Student: How does a small helical binder cover a patch of exposed aromatic rings while also satisfying the charged side chains and backbone groups beside it? That is the problem at this site on a bacterial cobalamin adenosyltransferase.

The target sequence is: MVMNMDTAKKIIKAAIRHAQENDTLCSVAIVDERGFLVALHRMDRAPIPTVDIARDKAWTAATFRMPSSDIGKFGDPATPGFGFNTQNWNDRLTTIPGGLPIKDGDDIIGGIGVSGGMPEEDVAVCEAALADVTDLC

The starting minibinder, 79 residues long, is: MSLDELAAEFKELMKRVDNDDITLEELKAAAAKIEEALEEIIRSSPEESKERKQAKFFLKMAKNAFISSIKGIERLEAQ

Structure prediction before any mutation:
């Protein structure tokens, strides 16, 4: 399948439910497989910068078909890379944890990004949202 | 060709994709060239070297980005 608004709404609803249950104030972004924004939800008290950061995480995960934090392995000081953590071709590329690809079977149909909590909290919101939404078709 | 030079080529290629300044055929050819160069670095590097580890990860990341870009263009052309 391809990403659409109805699917994005289901995923966002599950993400916000988990964030509320765990006192995480965040923004949640859903992008399609090309990284174009489909939907975004900023919780009422989530800091405004979390909007753009969540979108960047979702874009990165969809584009590279992996968790956003995995890209940072090239920019890790222990493994200095070829600059993906600096001077990128796209301003949305981020190595911050909290972006995951959205799968339908073996296909990547988009990305989810969460920003506002600690890195592990943002990832947990992503994981919980995707685990709760079992009907993506 | 070095990893730094290949990273620069990859970034320029992705910039062209983002700007719709590349055909599907050109993208596939450029992607194959980058993948082949990375595979050569992997084959020629010592097994536990930093360069080999970096090339392997770069290849995985680049292949994923090329898949996303190619699929995106193919869906637009099918409309």
């Amino acid at each position: 399948m391809v990403m659409n608004m109805d699917t994005a709404k289901k995923i966002i609803k599950a993400a916000i439910r988990h964030a509320q249950e765990n006192d995480t104030l965040c923004s949640v972004a859903i992008v399609d497989e090309r990284g174009f924004l489909v939907a975004l939800h900023r919780m009422d008290r989530a800091p405004i910068p979390t909007v753009d950061i969540a979108r960047d995480k979702a874009w990165t995960a969809a584009t590279f078909r992996m968790p956003s934090s995995d890209i940072g392995k090239f920019g890790d000081p222990a493994t200095p890379g070829f600059g993906f953590n600096t001077q990128n071709w796209n301003d949305r590329l981020t190595t911050i944890p909290g972006g995951l690809p959205i799968k339908d079977g073996d296909d990547i149909i988009g990305g989810i990004g969460v920003s506002g909590g600690m890195p592990e909290e943002d990832v947990a919101v992503c994981e919980a949202a995707l685990a709760d939404v079992t009907d993506l078709c | 060709m070095s990893l730094d030079e290949l990273a620069a080529e990859f970034k320029e290629l992705m910039k062209r994709v983002d700007n719709d300044d590349i055909t599907l055929e050109e993208l596939k050819a450029a992607a194959a060239k980058i993948e082949e160069a990375l595979e050569e670095i992997i084959r020629s590097s010592p097994e536990e070297s930093k360069e080999r580890k970096q090339a392997k990860f770069f290849l995985k990341m680049a292949k994923n980005a090329f898949i996303s870009s190619i699929k995106g263009i193919e869906r637009l052309e099918a409309q």

Tutor: Its helix 3 lays Phe57, Phe58 and Met61 against the target's Phe74, Phe84 and Phe64, then continues toward the target's Arg65, Glu33 and Arg34. Helix 1 brings Phe10 and Lys11 to target Trp89. All structures and binding outcomes here are predictions, with no measurements behind them.

Student: Call the best design so far the incumbent. What does p.Asp18Gln, in helix 1, do to the starting binder?

Tutor: Predicted affinity is higher, and this design becomes the incumbent. Asp18 only grazes target Asn90, whereas Gln18 hydrogen-bonds to it. The longer, neutral side chain probably brings its amide within easier reach.

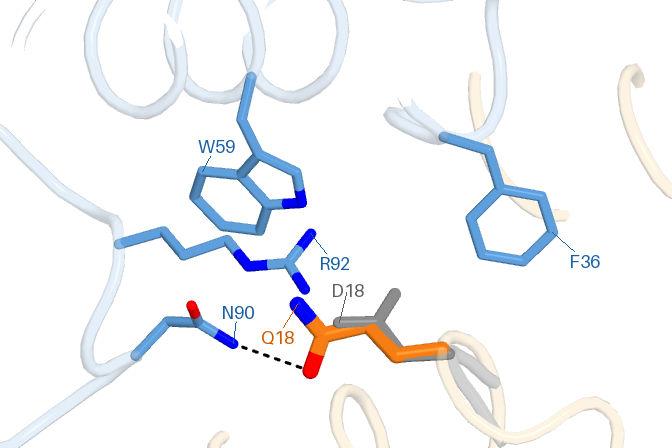
The p.Asp18Gln swap, with the old binder laid onto the new pose, the old side chain gray, the new one orange, and target residues including Asn90 and Arg92 blue. These views use one predicted model apiece and draw its polar contacts as dashes; the discussion ignores those that don't recur across predictions.

Student: What about p.Ala7Ser in helix 1, together with p.Lys53Gln, p.Phe57Ala and p.Met61Leu in helix 3?

Tutor: The set is computed to be favorable, and all four swaps carry forward. Ser7 adds a hydroxyl that hydrogen-bonds to target Trp89, and Gln53 meets target Pro80, where lysine has no steady partner. Ala57 keeps target Phe74 but gives up Phe84 and Trp89. Leu61 trades target Ile71 for Phe74 while retaining Phe64, Met66 and Trp89. Binder Lys11 also gains a hydrogen bond to the backbone of target Asn88. No single swap can take the credit.

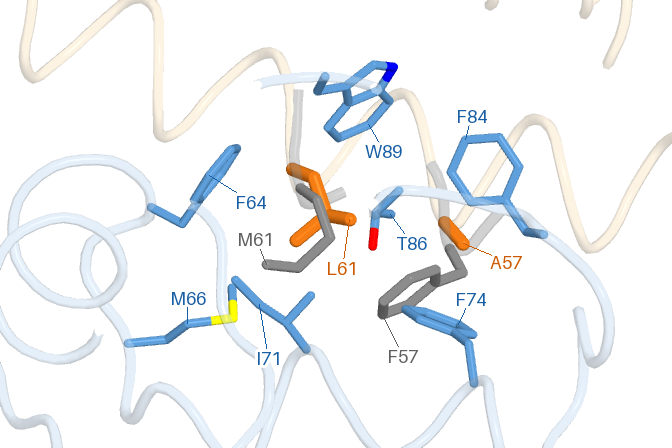
The p.Met61Leu and p.Phe57Ala swaps among target Phe64, Met66, Phe74 and Trp89.

Student: Suppose helix 3 takes p.Leu61Phe, p.Ser68Asp, p.Lys71Arg and p.Gly72Asn?

Tutor: Predicted affinity is far lower, so the incumbent stays. This design cannot be placed reliably on the target, leaving its contacts unknown. The swaps put at risk Leu61's hydrophobic seat, Ser68's hydrogen bonds and Lys71's salt bridge to target Asp107, but their effects cannot be separated here.

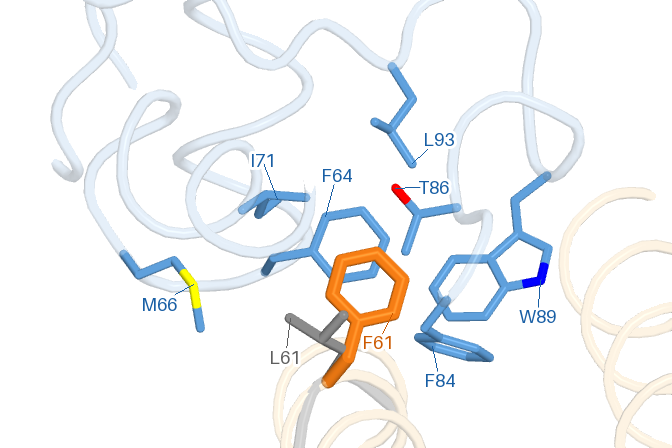
The p.Leu61Phe swap, laid onto the earlier design's pose, near target Phe64, Met66 and Trp89.

Student: How does p.Phe58Tyr, also in helix 3, fare alone?

Tutor: It is expected to hurt badly and is dropped. Either ring lies against target Phe84 and Trp89, but with tyrosine, binder Gln54 leaves target Phe84 and binder Lys11 loses its bond to target Asn88. Perhaps the added hydroxyl is hard to accommodate among nonpolar rings and shifts the neighboring contacts.

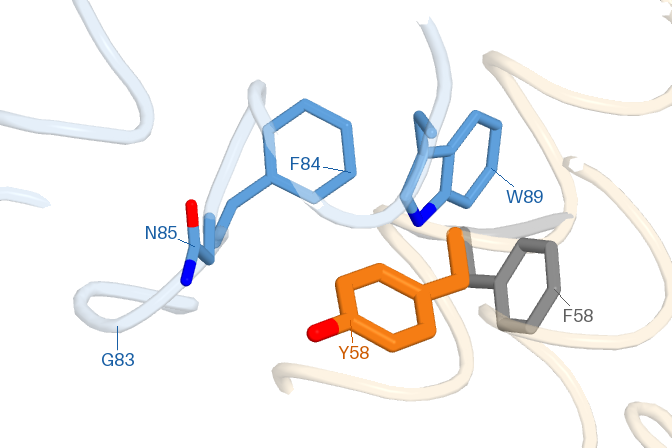
The p.Phe58Tyr swap beside target Phe84 and Trp89.

Student: And p.Ser68Asp by itself?

Tutor: That is computed to be strongly unfavorable, so serine stays. Ser68 hydrogen-bonds to target Arg65 and to the backbone of target Ala62 and Thr63. Asp68 forms a salt bridge with Arg65 but loses both backbone bonds, and binder Arg75 loses its bridge to target Asp107. A hydroxyl can donate a hydrogen bond and a carboxylate cannot, which may matter more here than pairing charges.

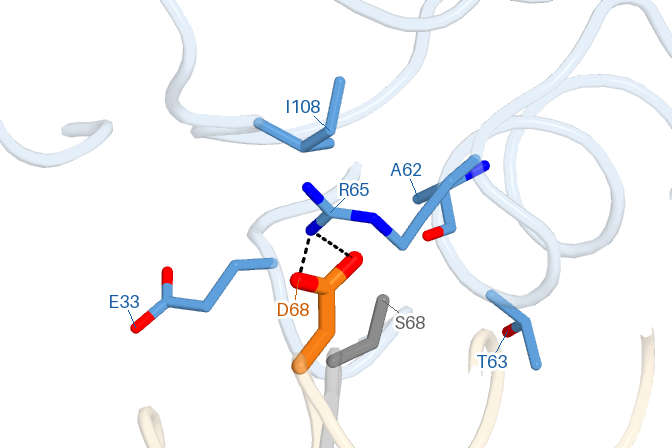
The p.Ser68Asp swap near target Ala62, Thr63 and Arg65.

Student: What happens next door, with p.Ile67Lys?

Tutor: Predicted affinity is about the same, and the incumbent stands. Both side chains rest against target Arg65, although lysine brings a like charge close. Its flexible chain may preserve the contact while letting solvent screen the charge.

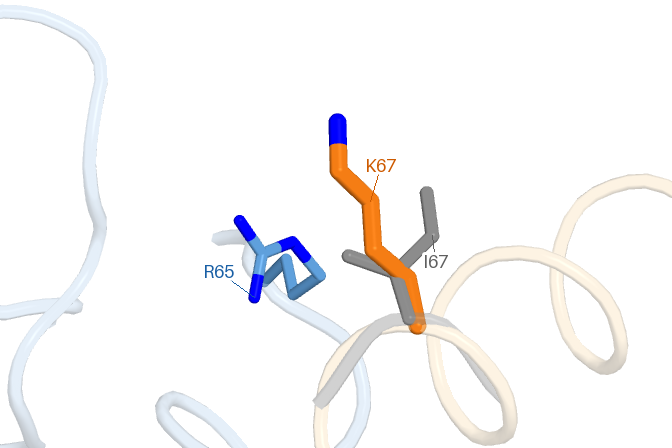
The p.Ile67Lys swap beside target Arg65.

Student: One turn back along the helix, what does p.Asn64Ile do?

Tutor: It is expected to hurt a great deal and is not kept. Isoleucine still touches target Phe64 and Arg65, but its side chain cannot reproduce asparagine's hydrogen bond to the Phe64 backbone. Binder Leu61 also loses target Met66, and binder Ser68 its bond to Arg65. The amide plausibly helps hold the helix in register.

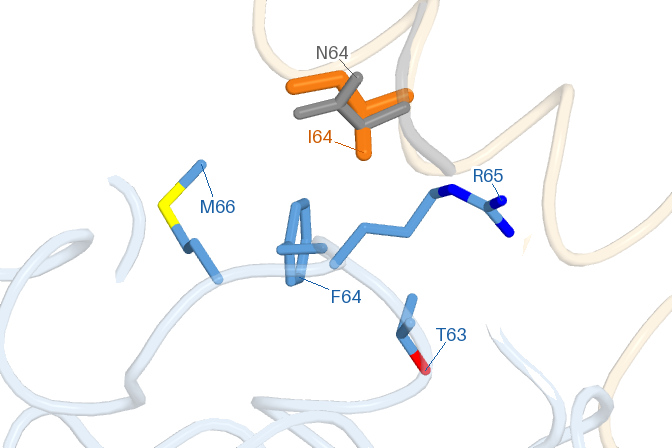
The p.Asn64Ile swap near target Phe64 and Arg65.

Student: Consider a design with p.Lys11Met, p.Ala57Tyr, p.Lys60Arg and p.Leu61Ile.

Tutor: Its predicted affinity is much lower, and none of these swaps is retained. Met11 lacks lysine's bond to the backbone of target Asn88, Ile61 loses target Phe74, and position 60 still only skims target Met66. Tyr57 gains hydrogen bonds to the backbone of target Asp70 and Ile71, along with broader contact. Those gains apparently fail to compensate, though the responsible swap is unclear.

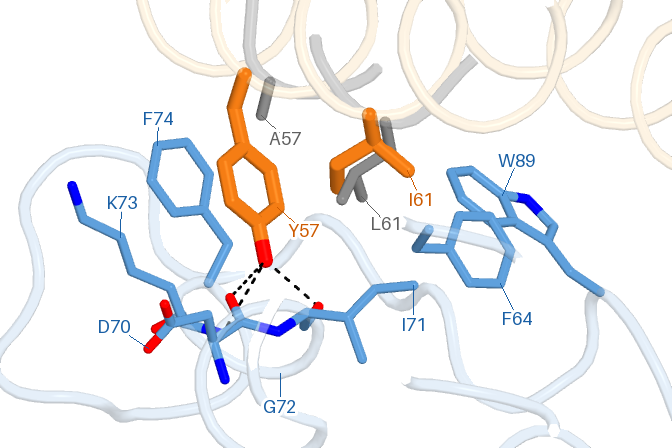
The p.Leu61Ile and p.Ala57Tyr swaps among target Phe64, Asp70, Ile71 and Phe74.

Student: Back at position 64, what about p.Asn64Trp?

Tutor: It is computed to be unfavorable, so asparagine remains. Tryptophan keeps target Phe64 and Arg65 and adds Met66, but the bond to the Phe64 backbone disappears, as does binder Lys11's bond to target Asn88. The extra surface may explain why the penalty is milder than with isoleucine.

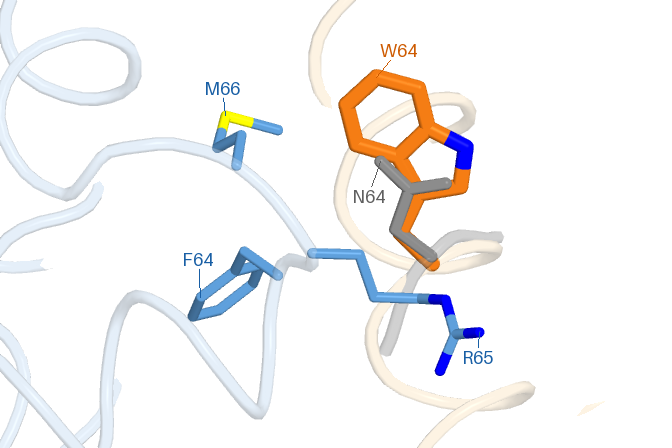
The p.Asn64Trp swap near target Phe64, Arg65 and Met66.

Student: In helix 1, how does p.Phe10Lys turn out?

Tutor: Far lower predicted affinity leaves the incumbent in place. Phe10 nestles against target Phe64 and Trp89, while the lysine design has no dependable modelled position. Replacing a ring with a charge probably sacrifices hydrophobic contact and adds a cost for shedding water.

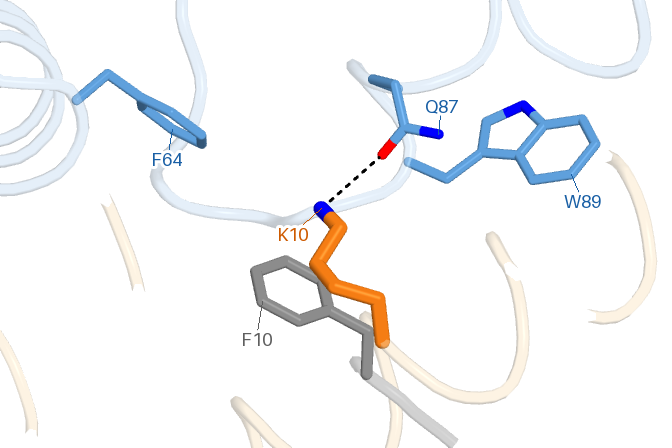
The p.Phe10Lys swap near target Phe64 and Trp89.

Student: What comes of combining p.Ser7Asp, p.Lys11Met, p.Phe58Ile and p.Leu76Met?

Tutor: Together they are expected to hurt severely, and all are discarded. Asp7 still hydrogen-bonds to target Trp89, and Met76 makes fuller contact with target Arg34. However, Met11 loses the bond to target Asn88, Ile58 no longer reaches Trp89, and binder Gln54 lets go of target Gly81, Phe82 and Phe84. The fit around the aromatic patch seems to loosen, but no one swap can be blamed.

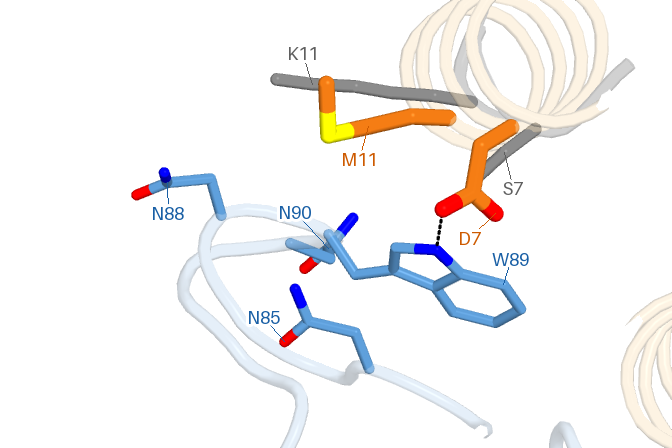
The p.Lys11Met and p.Ser7Asp swaps beside target Asn88 and Trp89.

Student: And p.Met14Leu, in helix 1?

Tutor: This swap is expected to help, and it joins the incumbent. Met14 merely brushes target Thr63, whereas Leu14 settles against target Trp89, although binder Arg75 loses some contact with target Glu33. A branched, less flexible hydrophobic side chain may fit better beside the indole ring.

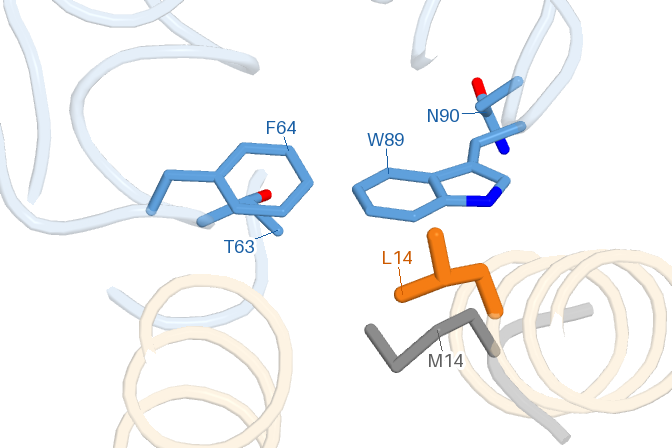
The p.Met14Leu swap near target Thr63, Phe64 and Trp89.

Student: With Leu14 present, what does p.Ile67Lys do?

Tutor: It is again computed to be roughly neutral, so isoleucine stays. Lysine keeps the contact with target Arg65 and places its positive charge nearby. The position appears to tolerate either residue.

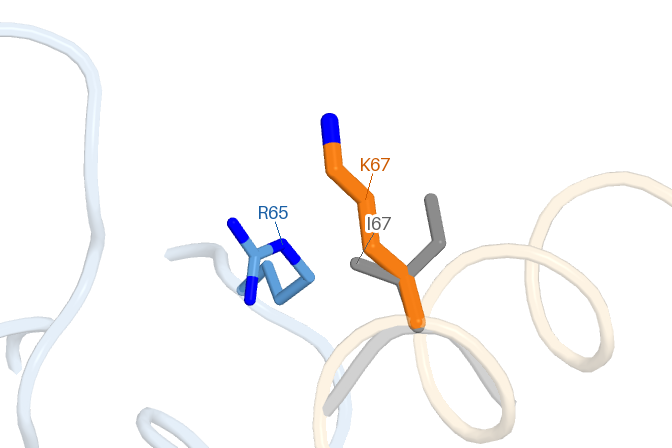
The p.Ile67Lys swap next to target Arg65.

Student: Near the tip of helix 3, what about p.Leu76Glu?

Tutor: Predicted affinity is higher, making this design the incumbent. Leucine hardly meets target Arg34, while glutamate lies along it and forms a salt bridge. The backbone of binder Val17 also gains a hydrogen bond to that arginine. Complementary charge likely helps hold Arg34 where both helices can engage it.

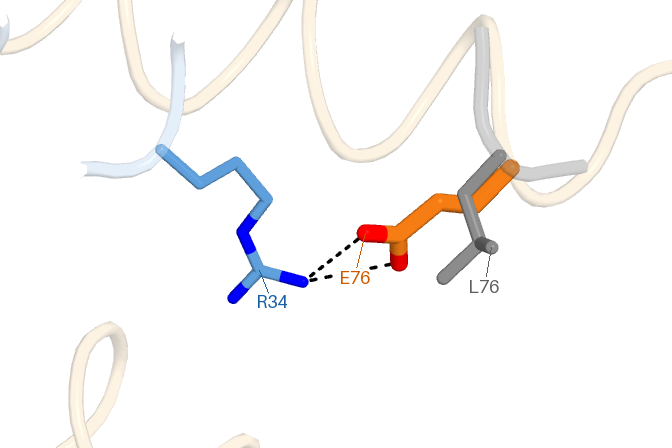
The p.Leu76Glu swap beside target Arg34.

Student: How does p.Phe58Tyr behave in this incumbent?

Tutor: It is computed to be strongly unfavorable here too, and phenylalanine stays. The ring still meets target Phe84 and Trp89, but binder Gln54 loses target Phe82 and Phe84, and binder Val17 loses its bond to target Arg34. The ring's own contacts do not explain the result, though Gln54's loss of Phe84 in both cases suggests a local disturbance.

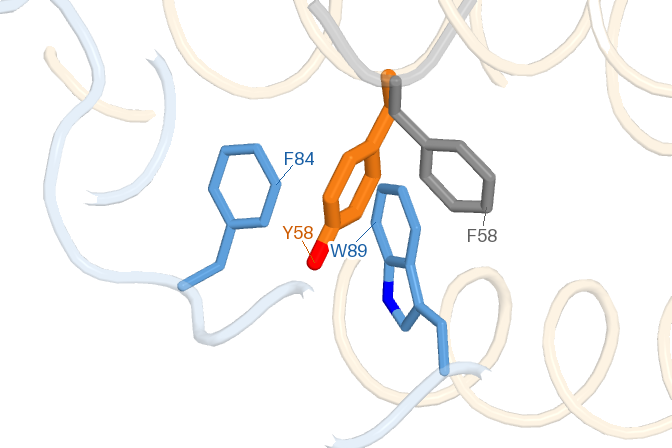
The p.Phe58Tyr swap with target Phe84 and Trp89.

Student: What is the prediction for p.Ser68His?

Tutor: Predicted affinity is much lower, so serine is retained. Histidine touches more of the target and hydrogen-bonds to the backbone of its Glu33, but forfeits serine's bonds to target Ala62, Thr63 and Arg65. As with aspartate, a larger side chain seems unable to replace a small, well-placed hydroxyl.

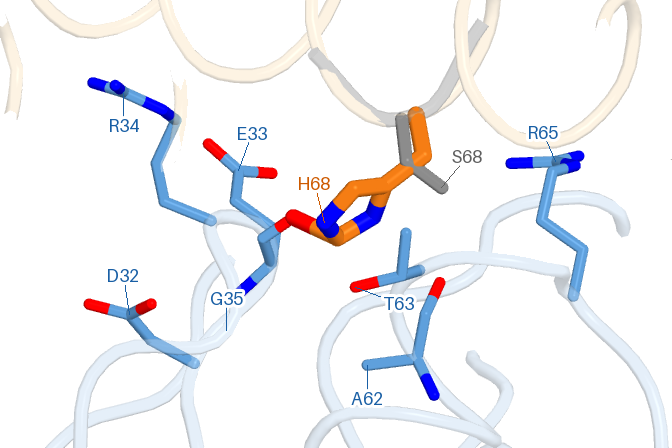
The p.Ser68His swap among target Glu33, Ala62, Thr63 and Arg65.

Student: What about p.Val17Gln, p.Phe58Tyr, p.Leu61Trp and p.Asn64Phe together?

Tutor: The combination is expected to hurt greatly and is set aside. No trustworthy arrangement of the complex emerges, so there are no new contacts to compare. The design includes Tyr58, already unfavorable alone, and removes Asn64's amide. Tryptophan might also crowd Leu61's place among the target's rings, but that is conjecture.

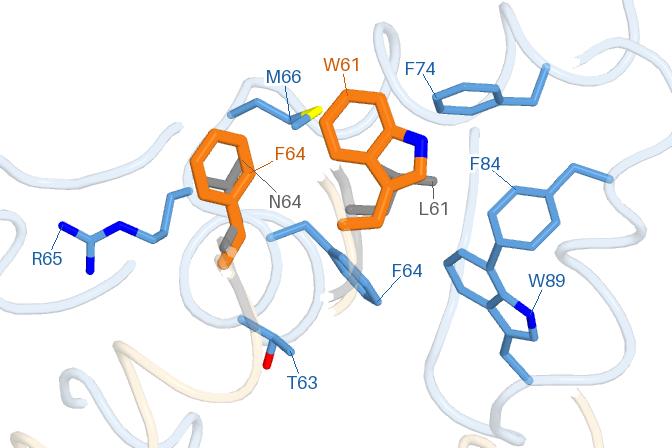
The p.Leu61Trp and p.Asn64Phe swaps near target Phe64, Met66, Phe74 and Trp89.

Student: Which design is best overall?

Tutor: The one carrying p.Ala7Ser, p.Met14Leu, p.Asp18Gln, p.Lys53Gln, p.Phe57Ala, p.Met61Leu and p.Leu76Glu. Its predicted affinity is far higher than the starting binder's, and its interface is modelled with confidence.

Its sequence is: MSLDELSAEFKELLKRVQNDDITLEELKAAAAKIEEALEEIIRSSPEESKERQQAKAFLKLAKNAFISSIKGIEREEAQ

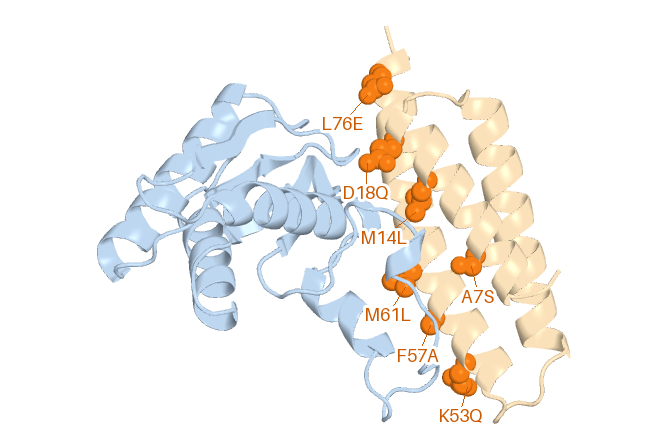
The whole final complex, with the target pale blue, the binder pale orange, and side chains that differ from the start as orange spheres.

Student: So what does this target want from a binder?

Tutor: The predictions favor a nonpolar center, with binder Phe10, Phe58 and Leu61 covering the target's Phe64, Phe74, Phe84 and Trp89, and leucine nearby at 14. Beside it, they favor compact polar residues, Asn64 and Ser68, that hydrogen-bond to the target's backbone. At the edges, they prefer Gln18 reaching target Asn90 and Glu76 pairing with target Arg34, while position 67 accepts isoleucine or lysine.

They argue against lysine at 10, tyrosine at 58, hydrophobic replacements at 64, and aspartate or histidine at 68. At those last two positions, neither added surface nor a new salt bridge is predicted to make up for losing the original hydrogen bonds to the target's backbone.